# Refining an antibody against a DUF2007 protein

The target is a DUF2007 domain-containing protein from Gammaproteobacteria, and this sequence may represent just one domain of it.

Target sequence: MKPVYHPQNTIEAHLIRGMLAQQGIECVIQGEYLQGGLGELPMAGTLAVLVSENTFDSAREIIASYEQSLLA

The binder is an antibody Fv, with residues numbered sequentially along each chain.

Starting design: VH: QVQLVESGPALVKPTQTLTLTCSFSGFSLSTSGYLVSWIRQPPGKALEWLALIHALFITDYSSSLKTRLTISKDTSKSQVVLTMTNMDPVDTATYYCARMDLRLSDDEEGSTLWGRGTLVTVSS VL: QPVLTQPPSASGTPGQRVTISCSGSSSNDRINDVSWYQQVPGTAPKLLIYGNNNRPSGVPDRFSGSKSATSASLAISGLQSEDEADYYCAAFDVSPYLATVFGGGTKLTVL

Backbone model:
Amino acid sequence: MKPVYHPQNTIEAHLIRGMLAQQGIECVIQGEYLQGGLGELPMAGTLAVLVSENTFDSAREIIASYEQSLLA
Amino acid sequence: QVQLVESGPALVKPTQTLTLTCSFSGFSLSTSGYLVSWIRQPPGKALEWLALIHALFITDYSSSLKTRLTISKDTSKSQVVLTMTNMDPVDTATYYCARMDLRLSDDEEGSTLWGRGTLVTVSS
Amino acid sequence: QPVLTQPPSASGTPGQRVTISCSGSSSNDRINDVSWYQQVPGTAPKLLIYGNNNRPSGVPDRFSGSKSATSASLAISGLQSEDEADYYCAAFDVSPYLATVFGGGTKLTVL
Repeated sequence: MKPVYHPQNTIEAHLIRGMLAQQGIECVIQGEYLQGGLGELPMAGTLAVLVSENTFDSAREIIASYEQSLLA
Repeated sequence: QVQLVESGPALVKPTQTLTLTCSFSGFSLSTSGYLVSWIRQPPGKALEWLALIHALFITDYSSSLKTRLTISKDTSKSQVVLTMTNMDPVDTATYYCARMDLRLSDDEEGSTLWGRGTLVTVSS
Repeated sequence: QPVLTQPPSASGTPGQRVTISCSGSSSNDRINDVSWYQQVPGTAPKLLIYGNNNRPSGVPDRFSGSKSATSASLAISGLQSEDEADYYCAAFDVSPYLATVFGGGTKLTVL
């Protein structure tokens, strides 16, 4: 599993998951439950979308298209 | 400045199809930065989310109403359209569209901005 | 569809601190990216809190949000008469979609 994108929040994370799923690419969102729990770890807000090595290049292409469409 | 305005019929008869339009200005759905959602509120009752649309790839619907809803966009007209079939008197509500900033960044009006709403009454 | 539960009402006197809870119906239905909305009667809802605990520009710092794994809380300190309104929590249901779920709302009365 390799990180393909670092979303700013869980909404963006799940949008990316949906975009990848439409192309048959499965992913894992790492760090999601740390966003709401301020418990013992002050590292809240570090999210990553992970895909398999076999799908990394395809996933990066989709995400690059998304990134180019943002007003940034 | 960002604005969203809902428009559609004020009165619909049972079994008819409702079509609502969200007309917006001050942002574009030709970019991937925003979502538009539809939410309704029956008089004196709670908010109920209906559907969302994103500029590029994603639509999603309330699971309980999914078979009755279709959301679409017309980027050239700066509009989002919601269609709801087989209307019933229990569907009487104020219908809102709202824009969400996908990045949830702070701005003067916040990361989520609502239209004023439009009341739709379903009565025979 | 997941249910977010809020108390139907809450009350306080001017200057006091009031909290409004928002909880999921199942331990497996984690709530995440919680937002809070204020609705003055006759108006559209207004965003108070997003991303569990962030305030948009223009929202007074006496409004604050917090969250655990399955619940969230809105706190209002220094309660004022204009805080009398309905308050809604919202969260995303991420299985399998990016659906929004609203709580049932809490009517806050300022005594």

The site centers on the target helix bearing Ile11, Glu12, His14 and Leu15, the loop just before it, and a C-terminal helix bearing Tyr66, Ser69 and Leu70. Every structure and outcome here is computed, and nothing has been measured. Each round mutates the current lead, initially the starting design, and is judged against it.

## 1. Heavy-chain S32P

S32P likely makes a poorer binder than the current lead. Ser32, in CDR-H1, rests against target Tyr66 and Ser69 and hydrogen-bonds to Ser69 and the backbone of Tyr66 and Leu70. The proline variant cannot be placed reliably on the target. Proline lacks an amide hydrogen and restricts the backbone, which may not suit this loop. Serine stays.

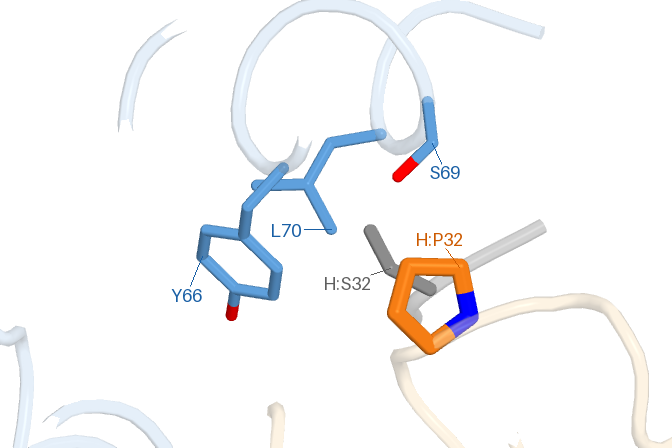
Heavy-chain S32P beside target Tyr66, Ser69 and Leu70, with the old side chain gray, the new one orange and the target blue. Dashes in these pictures mark polar contacts in a single prediction; the discussion ignores those that don't recur across predictions.

## 2. Heavy-chain S32A/L35V and light-chain P56A

The predicted effect of these mutations on binding is neutral. Ala32 gives up serine's hydrogen bonds but still lies against target Tyr66 and Ser69, while the other mutated positions make no lasting contact. Heavy-chain Arg103 gains target Leu70, and light-chain Arg30 gains target Tyr33. The serine hydroxyl seems dispensable, unless those gains mask its loss. The lead is unchanged.

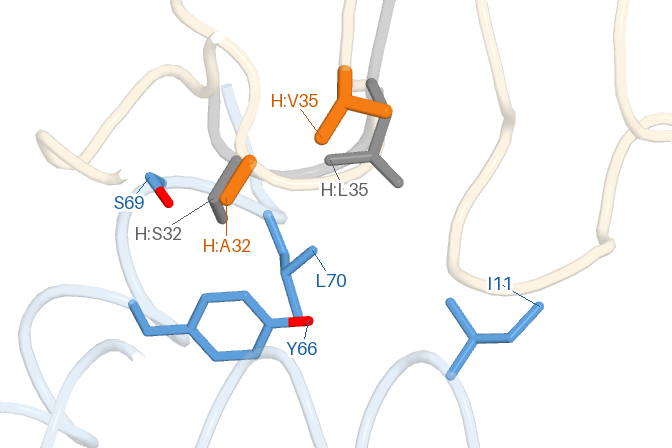
Heavy-chain S32A/L35V with target Ile11, Tyr66, Ser69 and Leu70.

## 3. Heavy-chain L102G/R103G

L102G/R103G is predicted to lower affinity sharply. In the lead, both CDR-H3 residues hydrogen-bond through their backbone to target Asn9. Leu102 also covers target Leu15, and Arg103 forms a salt bridge with target Glu12. The double glycine yields no dependable pose, probably because it removes both side chains and loosens the loop. It is dropped.

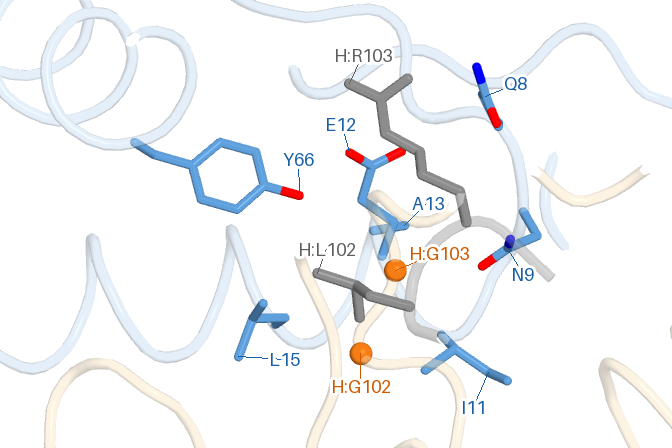
Heavy-chain L102G/R103G, laid onto the earlier design's pose, near target Asn9, Glu12 and Leu15.

## 4. Heavy-chain G33R/L56M

With G33R/L56M, binding is expected to increase. In CDR-H2, Leu56 only grazes target Ser69, whereas Met56 settles against Met19, Ser65 and Tyr66. Position 33 just brushes target Leu70 before and after. Methionine's flexible, nonpolar chain plausibly fits between the helices, though neither mutation is tested alone. The pair becomes the current lead.

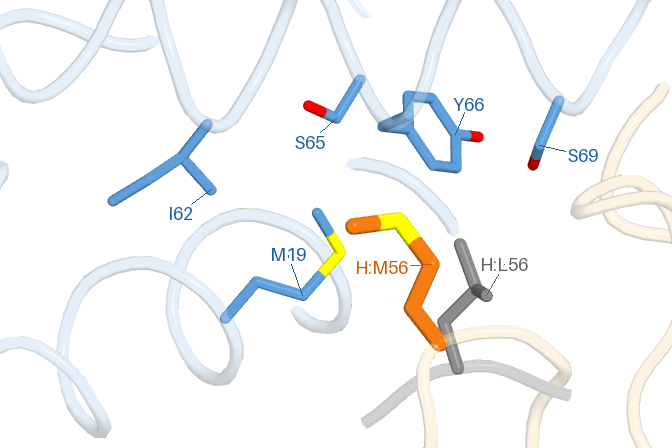
Heavy-chain L56M among target Met19, Ser65, Tyr66 and Ser69.

## 5. Heavy-chain T31N/I58V/L102I

T31N/I58V/L102I likely gives a better binder. Ile102 keeps leucine's contacts with target Asn9, Ile11 and Leu15 and adds Tyr66. Val58 stays on Leu15 and Met19, meets Gly18, and hydrogen-bonds through its backbone to Gln22, as Met56 now does too. Asn31 loses threonine's bond to the target's Ser69 backbone. A closer nonpolar fit may outweigh that loss, and all three mutations carry forward.

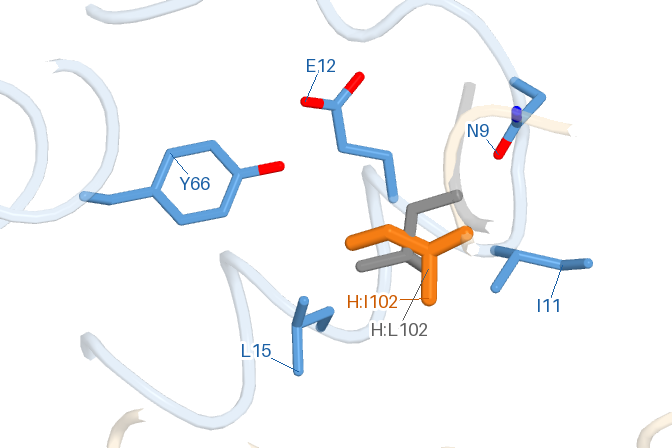
Heavy-chain L102I with target Asn9, Ile11, Leu15 and Tyr66.

## 6. Heavy-chain H54D

The predicted effect of H54D is a reduction in binding. His54, in CDR-H2, lies against target Leu15, while the shorter aspartate only skims Leu15 and Met19. Heavy-chain Met100 also loses target Ile11. Trading a ring for a negative charge beside this hydrophobic patch probably costs both packing and hydration. Histidine stays.

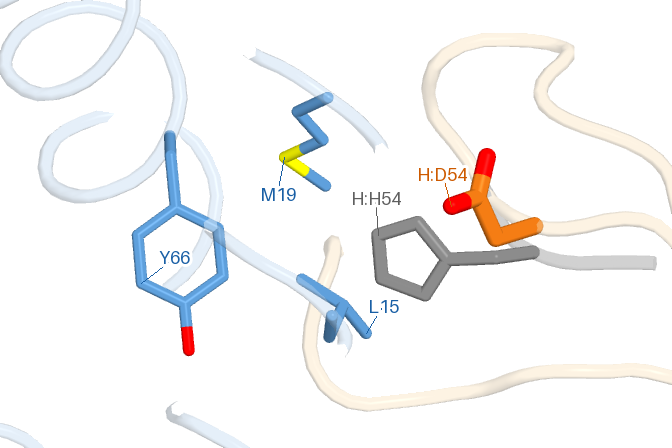
Heavy-chain H54D near target Leu15, Met19 and Tyr66.

## 7. Heavy-chain M56W/R103W

M56W/R103W lowers the modelled affinity. Trp56 keeps target Met19 and Ser65 but loses Tyr66 and the backbone bond to Gln22. Trp103 touches target Gln8 and Leu70 but forfeits arginine's salt bridge to Glu12 and hydrogen bonds to Tyr5 and Gln8. Either bulky ring could be responsible, and neither is kept.

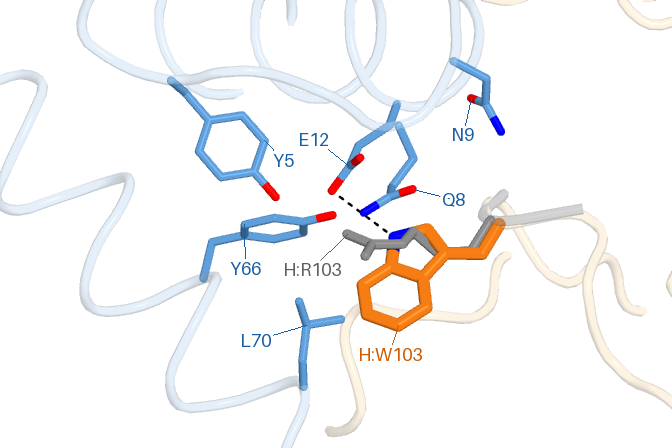
Heavy-chain R103W near target Tyr5, Gln8, Glu12 and Leu70.

## 8. Heavy-chain F57D

Binding is expected to rise with F57D. Both side chains at this CDR-H2 position make only glancing contact with target Gln22, so direct contacts do not explain the result. Elsewhere, heavy-chain His54 gains target Tyr66, and heavy-chain Ser32 gains Ser69 and Leu70, suggesting that the loops sit a little differently. Asp57 joins the lead.

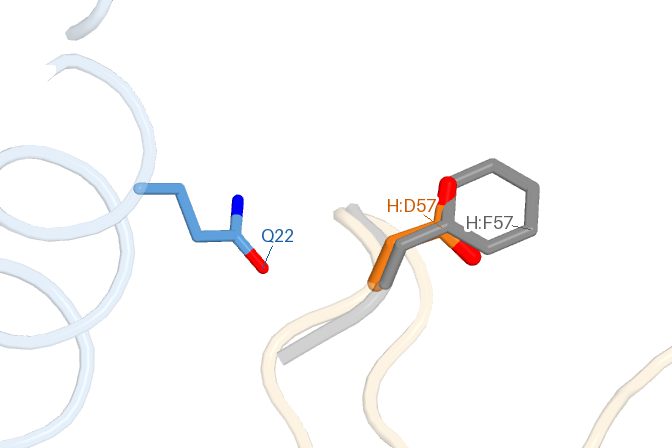
Heavy-chain F57D beside target Gln22.

## 9. Heavy-chain S32G and light-chain F92W/Y97G

This combination is likely a better binder than the current lead. Heavy-chain Gly32 sheds serine's packing against target Tyr66, Ser69 and Leu70 but hydrogen-bonds to Ser69 through its backbone. In CDR-L3, Trp92 covers target Ile11 as phenylalanine did, while Gly97 gives up tyrosine's contacts with Arg17, Gly18 and Ala21.

With so much contact lost, the explanation is unclear. The larger ring or the more flexible loops might help. All three mutations are adopted.

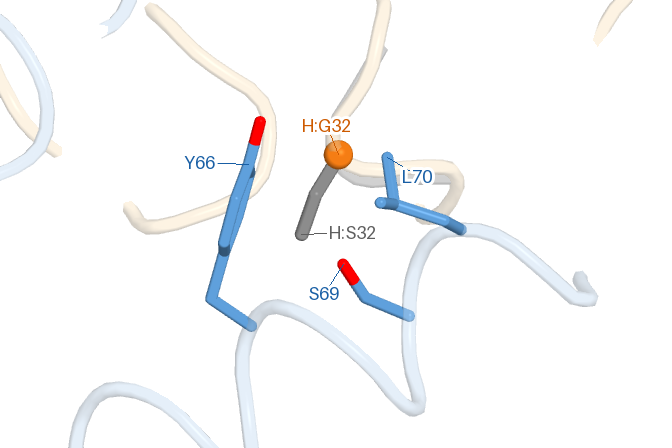
Heavy-chain S32G beside target Tyr66, Ser69 and Leu70.

## 10. Heavy-chain R103H

The predicted effect of R103H is neutral. Histidine keeps the contacts with target Gln8 and Leu70, loses the bond to Tyr5, and replaces the Glu12 salt bridge with a hydrogen bond. A polar partner for Glu12 therefore seems sufficient, even without a full charge. The lead retains arginine.

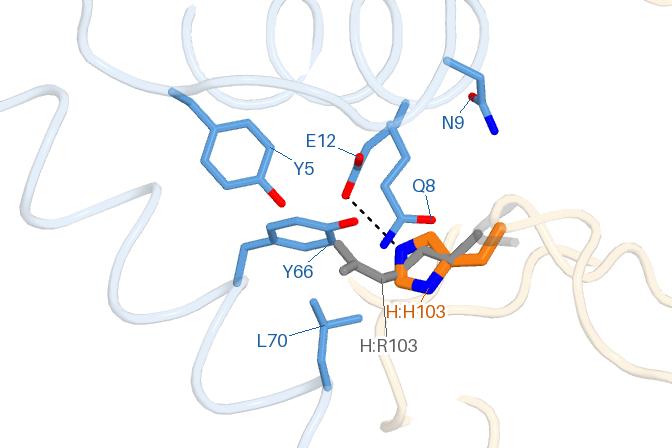
Heavy-chain R103H near target Tyr5, Gln8, Glu12 and Leu70.

## 11. Heavy-chain L35V and light-chain N54K

These mutations leave predicted affinity about the same. Heavy-chain Val35 loses leucine's faint contact with target Leu15, and light-chain position 54, in CDR-L2, stays clear of the target. Both appear peripheral, and even the loss of heavy-chain Asn31's packing against target Leu70 is tolerated. Neither is adopted.

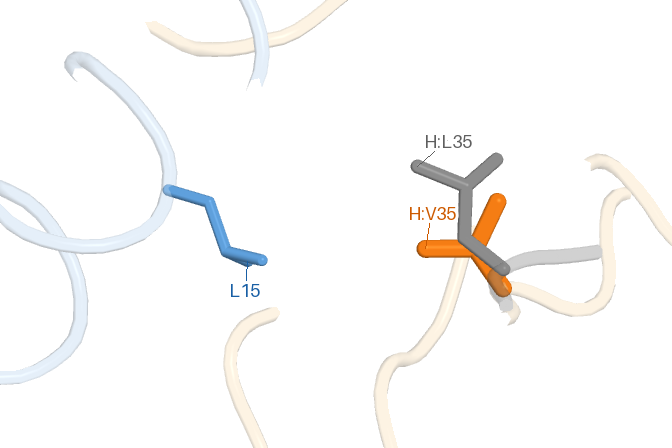
Heavy-chain L35V near target Leu15.

## 12. Heavy-chain N31Y/G32P and light-chain G97R

With these mutations, binding is expected to fall steeply. Heavy-chain Tyr31 touches target Ala72 but loses asparagine's bond to its backbone and the contact with Leu70. Pro32 lies against target Tyr66, Ser69 and Leu70 without glycine's backbone bond, and light-chain Arg97 finds no stable partner.

CDR-H2 also loses contacts with target Ser65, Tyr66 and Gln22. Round 1 makes proline a suspect, though the other mutations may contribute. The set is discarded.

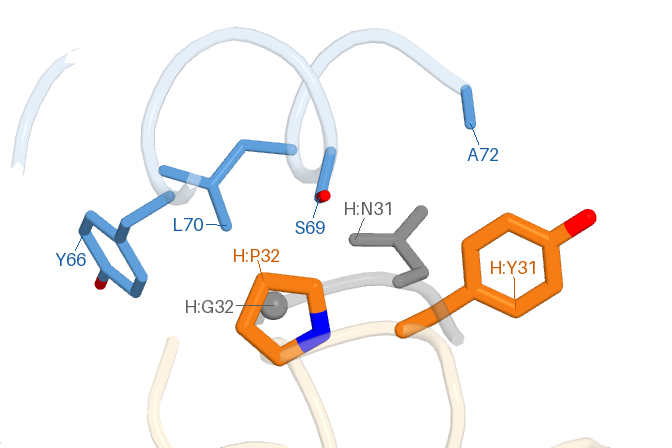
Heavy-chain N31Y/G32P with target Tyr66, Ser69, Leu70 and Ala72.

## 13. Heavy-chain V58I/R103K/L104W

V58I/R103K/L104W is likely on par with the current lead. Ile58 covers much the same surface as valine, touching target Gln22 without the backbone bond. Lys103 loses target Tyr5 and Leu70 but preserves the Glu12 salt bridge, and Trp104 adds a contact with Asn9. The main interactions survive, which may explain the tie. The lead stands.

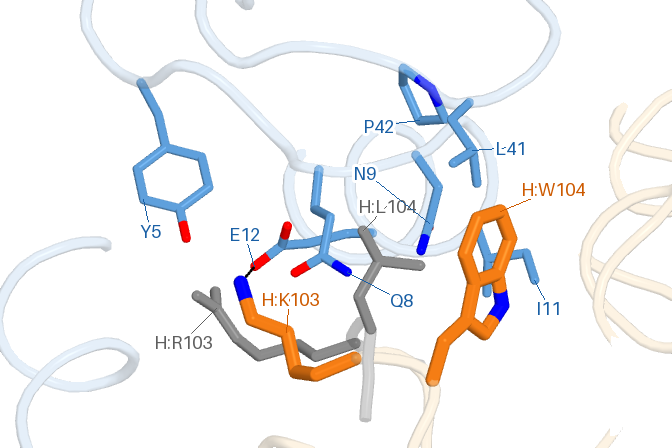
Heavy-chain R103K/L104W near target Tyr5, Gln8, Asn9 and Glu12.

## 14. Light-chain N32H

N32H has a neutral predicted effect. Asparagine and histidine both merely brush target Thr10, so this CDR-L1 position probably lies too far out for the swap to matter. Asparagine stays.

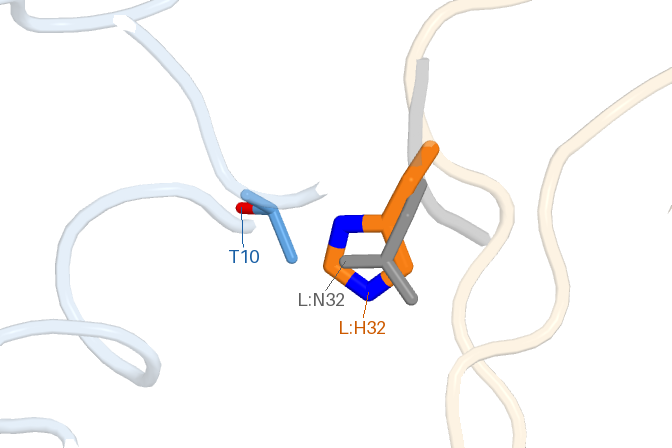
Light-chain N32H beside target Thr10.

## 15. Light-chain R30W/D33V/V94M

R30W/D33V/V94M keeps modelled affinity roughly unchanged. Trp30 adds target Glu32 to the existing Tyr33 contact, Val33 adds Leu41 to Ile11, and Met94 adds Ile11 to Thr10 and His14. Touching more of the target brings no evident benefit here, and the contacts do not show why. The set is not kept.

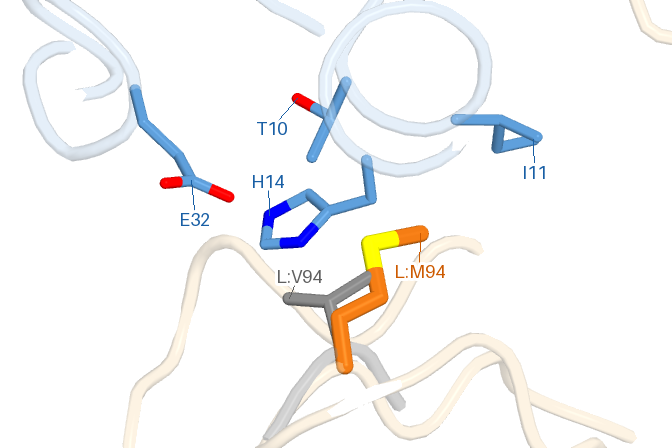
Light-chain V94M with target Thr10, Ile11, His14 and Glu32.

## 16. Heavy-chain D107S/T112G

Binding is expected to stay level with D107S/T112G. Both positions belong to CDR-H3, yet neither engages the target consistently before or after mutation, which probably explains the tolerance. The lead is unchanged.

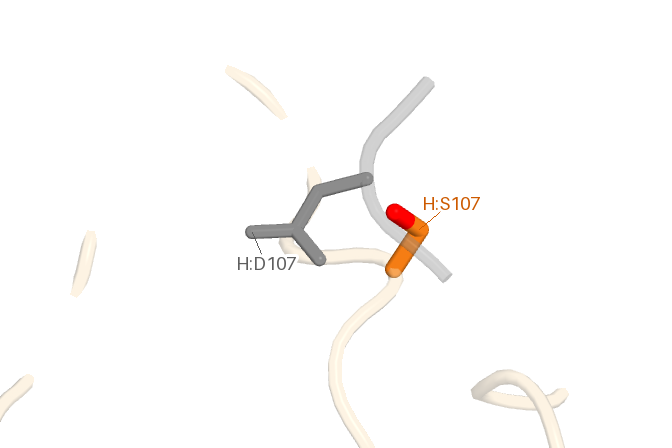
Heavy-chain D107S, with no target residue close enough to be drawn.

## 17. Heavy-chain N31I and light-chain N32L/L98F

This combination likely makes a poorer binder. Heavy-chain Ile31 touches target Ala72 but loses the bond to its backbone and the Leu70 contact. Light-chain Leu32 remains marginal, while Phe98, in CDR-L3, keeps target Ile11 but trades Leu15 for His14. The missing hydrogen bond or the shift off Leu15 could account for the decline. None is kept.

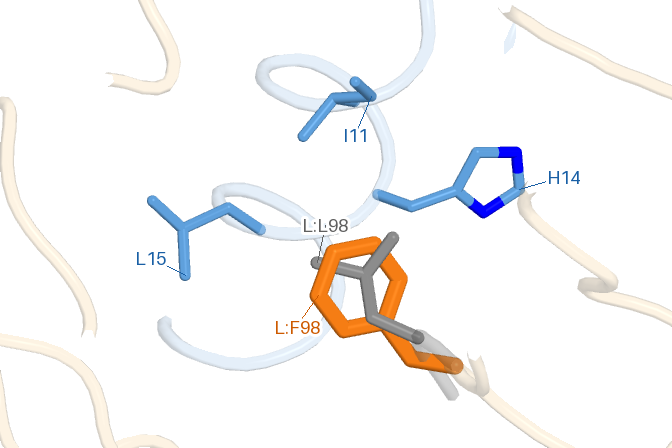
Light-chain L98F with target Ile11, His14 and Leu15.

## The resulting design

The best design is the lead from round 9, carrying heavy-chain T31N/S32G/G33R/L56M/F57D/I58V/L102I and light-chain F92W/Y97G. It is predicted to bind far better than the starting design, with a confidently modelled interface.

Final design: VH: QVQLVESGPALVKPTQTLTLTCSFSGFSLSNGRYLVSWIRQPPGKALEWLALIHAMDVTDYSSSLKTRLTISKDTSKSQVVLTMTNMDPVDTATYYCARMDIRLSDDEEGSTLWGRGTLVTVSS VL: QPVLTQPPSASGTPGQRVTISCSGSSSNDRINDVSWYQQVPGTAPKLLIYGNNNRPSGVPDRFSGSKSATSASLAISGLQSEDEADYYCAAWDVSPGLATVFGGGTKLTVL

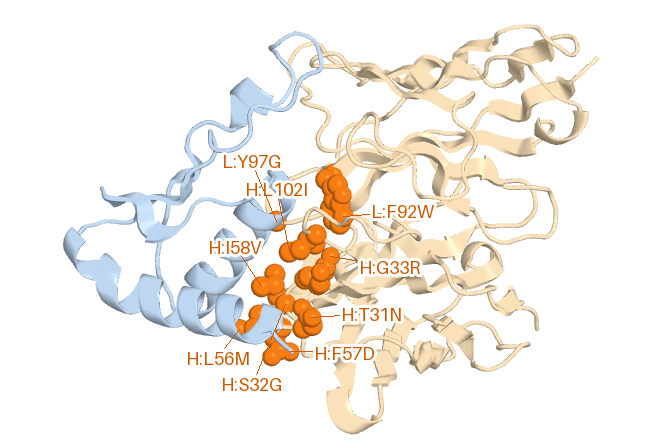
The whole final complex, with the target pale blue, the binder pale orange and side chains that differ from the start as orange spheres.

## What this target wants from a binder

The predictions favor nonpolar coverage of target Ile11, Leu15, Met19 and Tyr66. Heavy-chain Ile102 and light-chain Trp92 and Leu98 surround Ile11, with Ile102 and Leu98 also reaching Leu15. CDR-H2 extends the coverage with a ring at His54, a flexible chain at Met56 and a branched one at Val58. At the marginal heavy-chain position 57, aspartate is favored over phenylalanine.

Polar contacts border this patch. Heavy-chain position 103 suits a partner for target Glu12, whether arginine, histidine or lysine. Heavy-chain position 32 suits a small residue, and Asn31 beside it can hydrogen-bond to the backbone of target Ala72. The backbones of heavy-chain Val58 and Ile102 bond to target Gln22 and Asn9, respectively.

The predictions most clearly disfavor proline at heavy-chain 32, aspartate at heavy-chain 54 and paired glycines at heavy-chain 102 and 103. Tryptophan at heavy-chain 56 and 103, tyrosine or isoleucine at heavy-chain 31, arginine at light-chain 97 and phenylalanine at light-chain 98 also warrant caution, although each appears only alongside other mutations.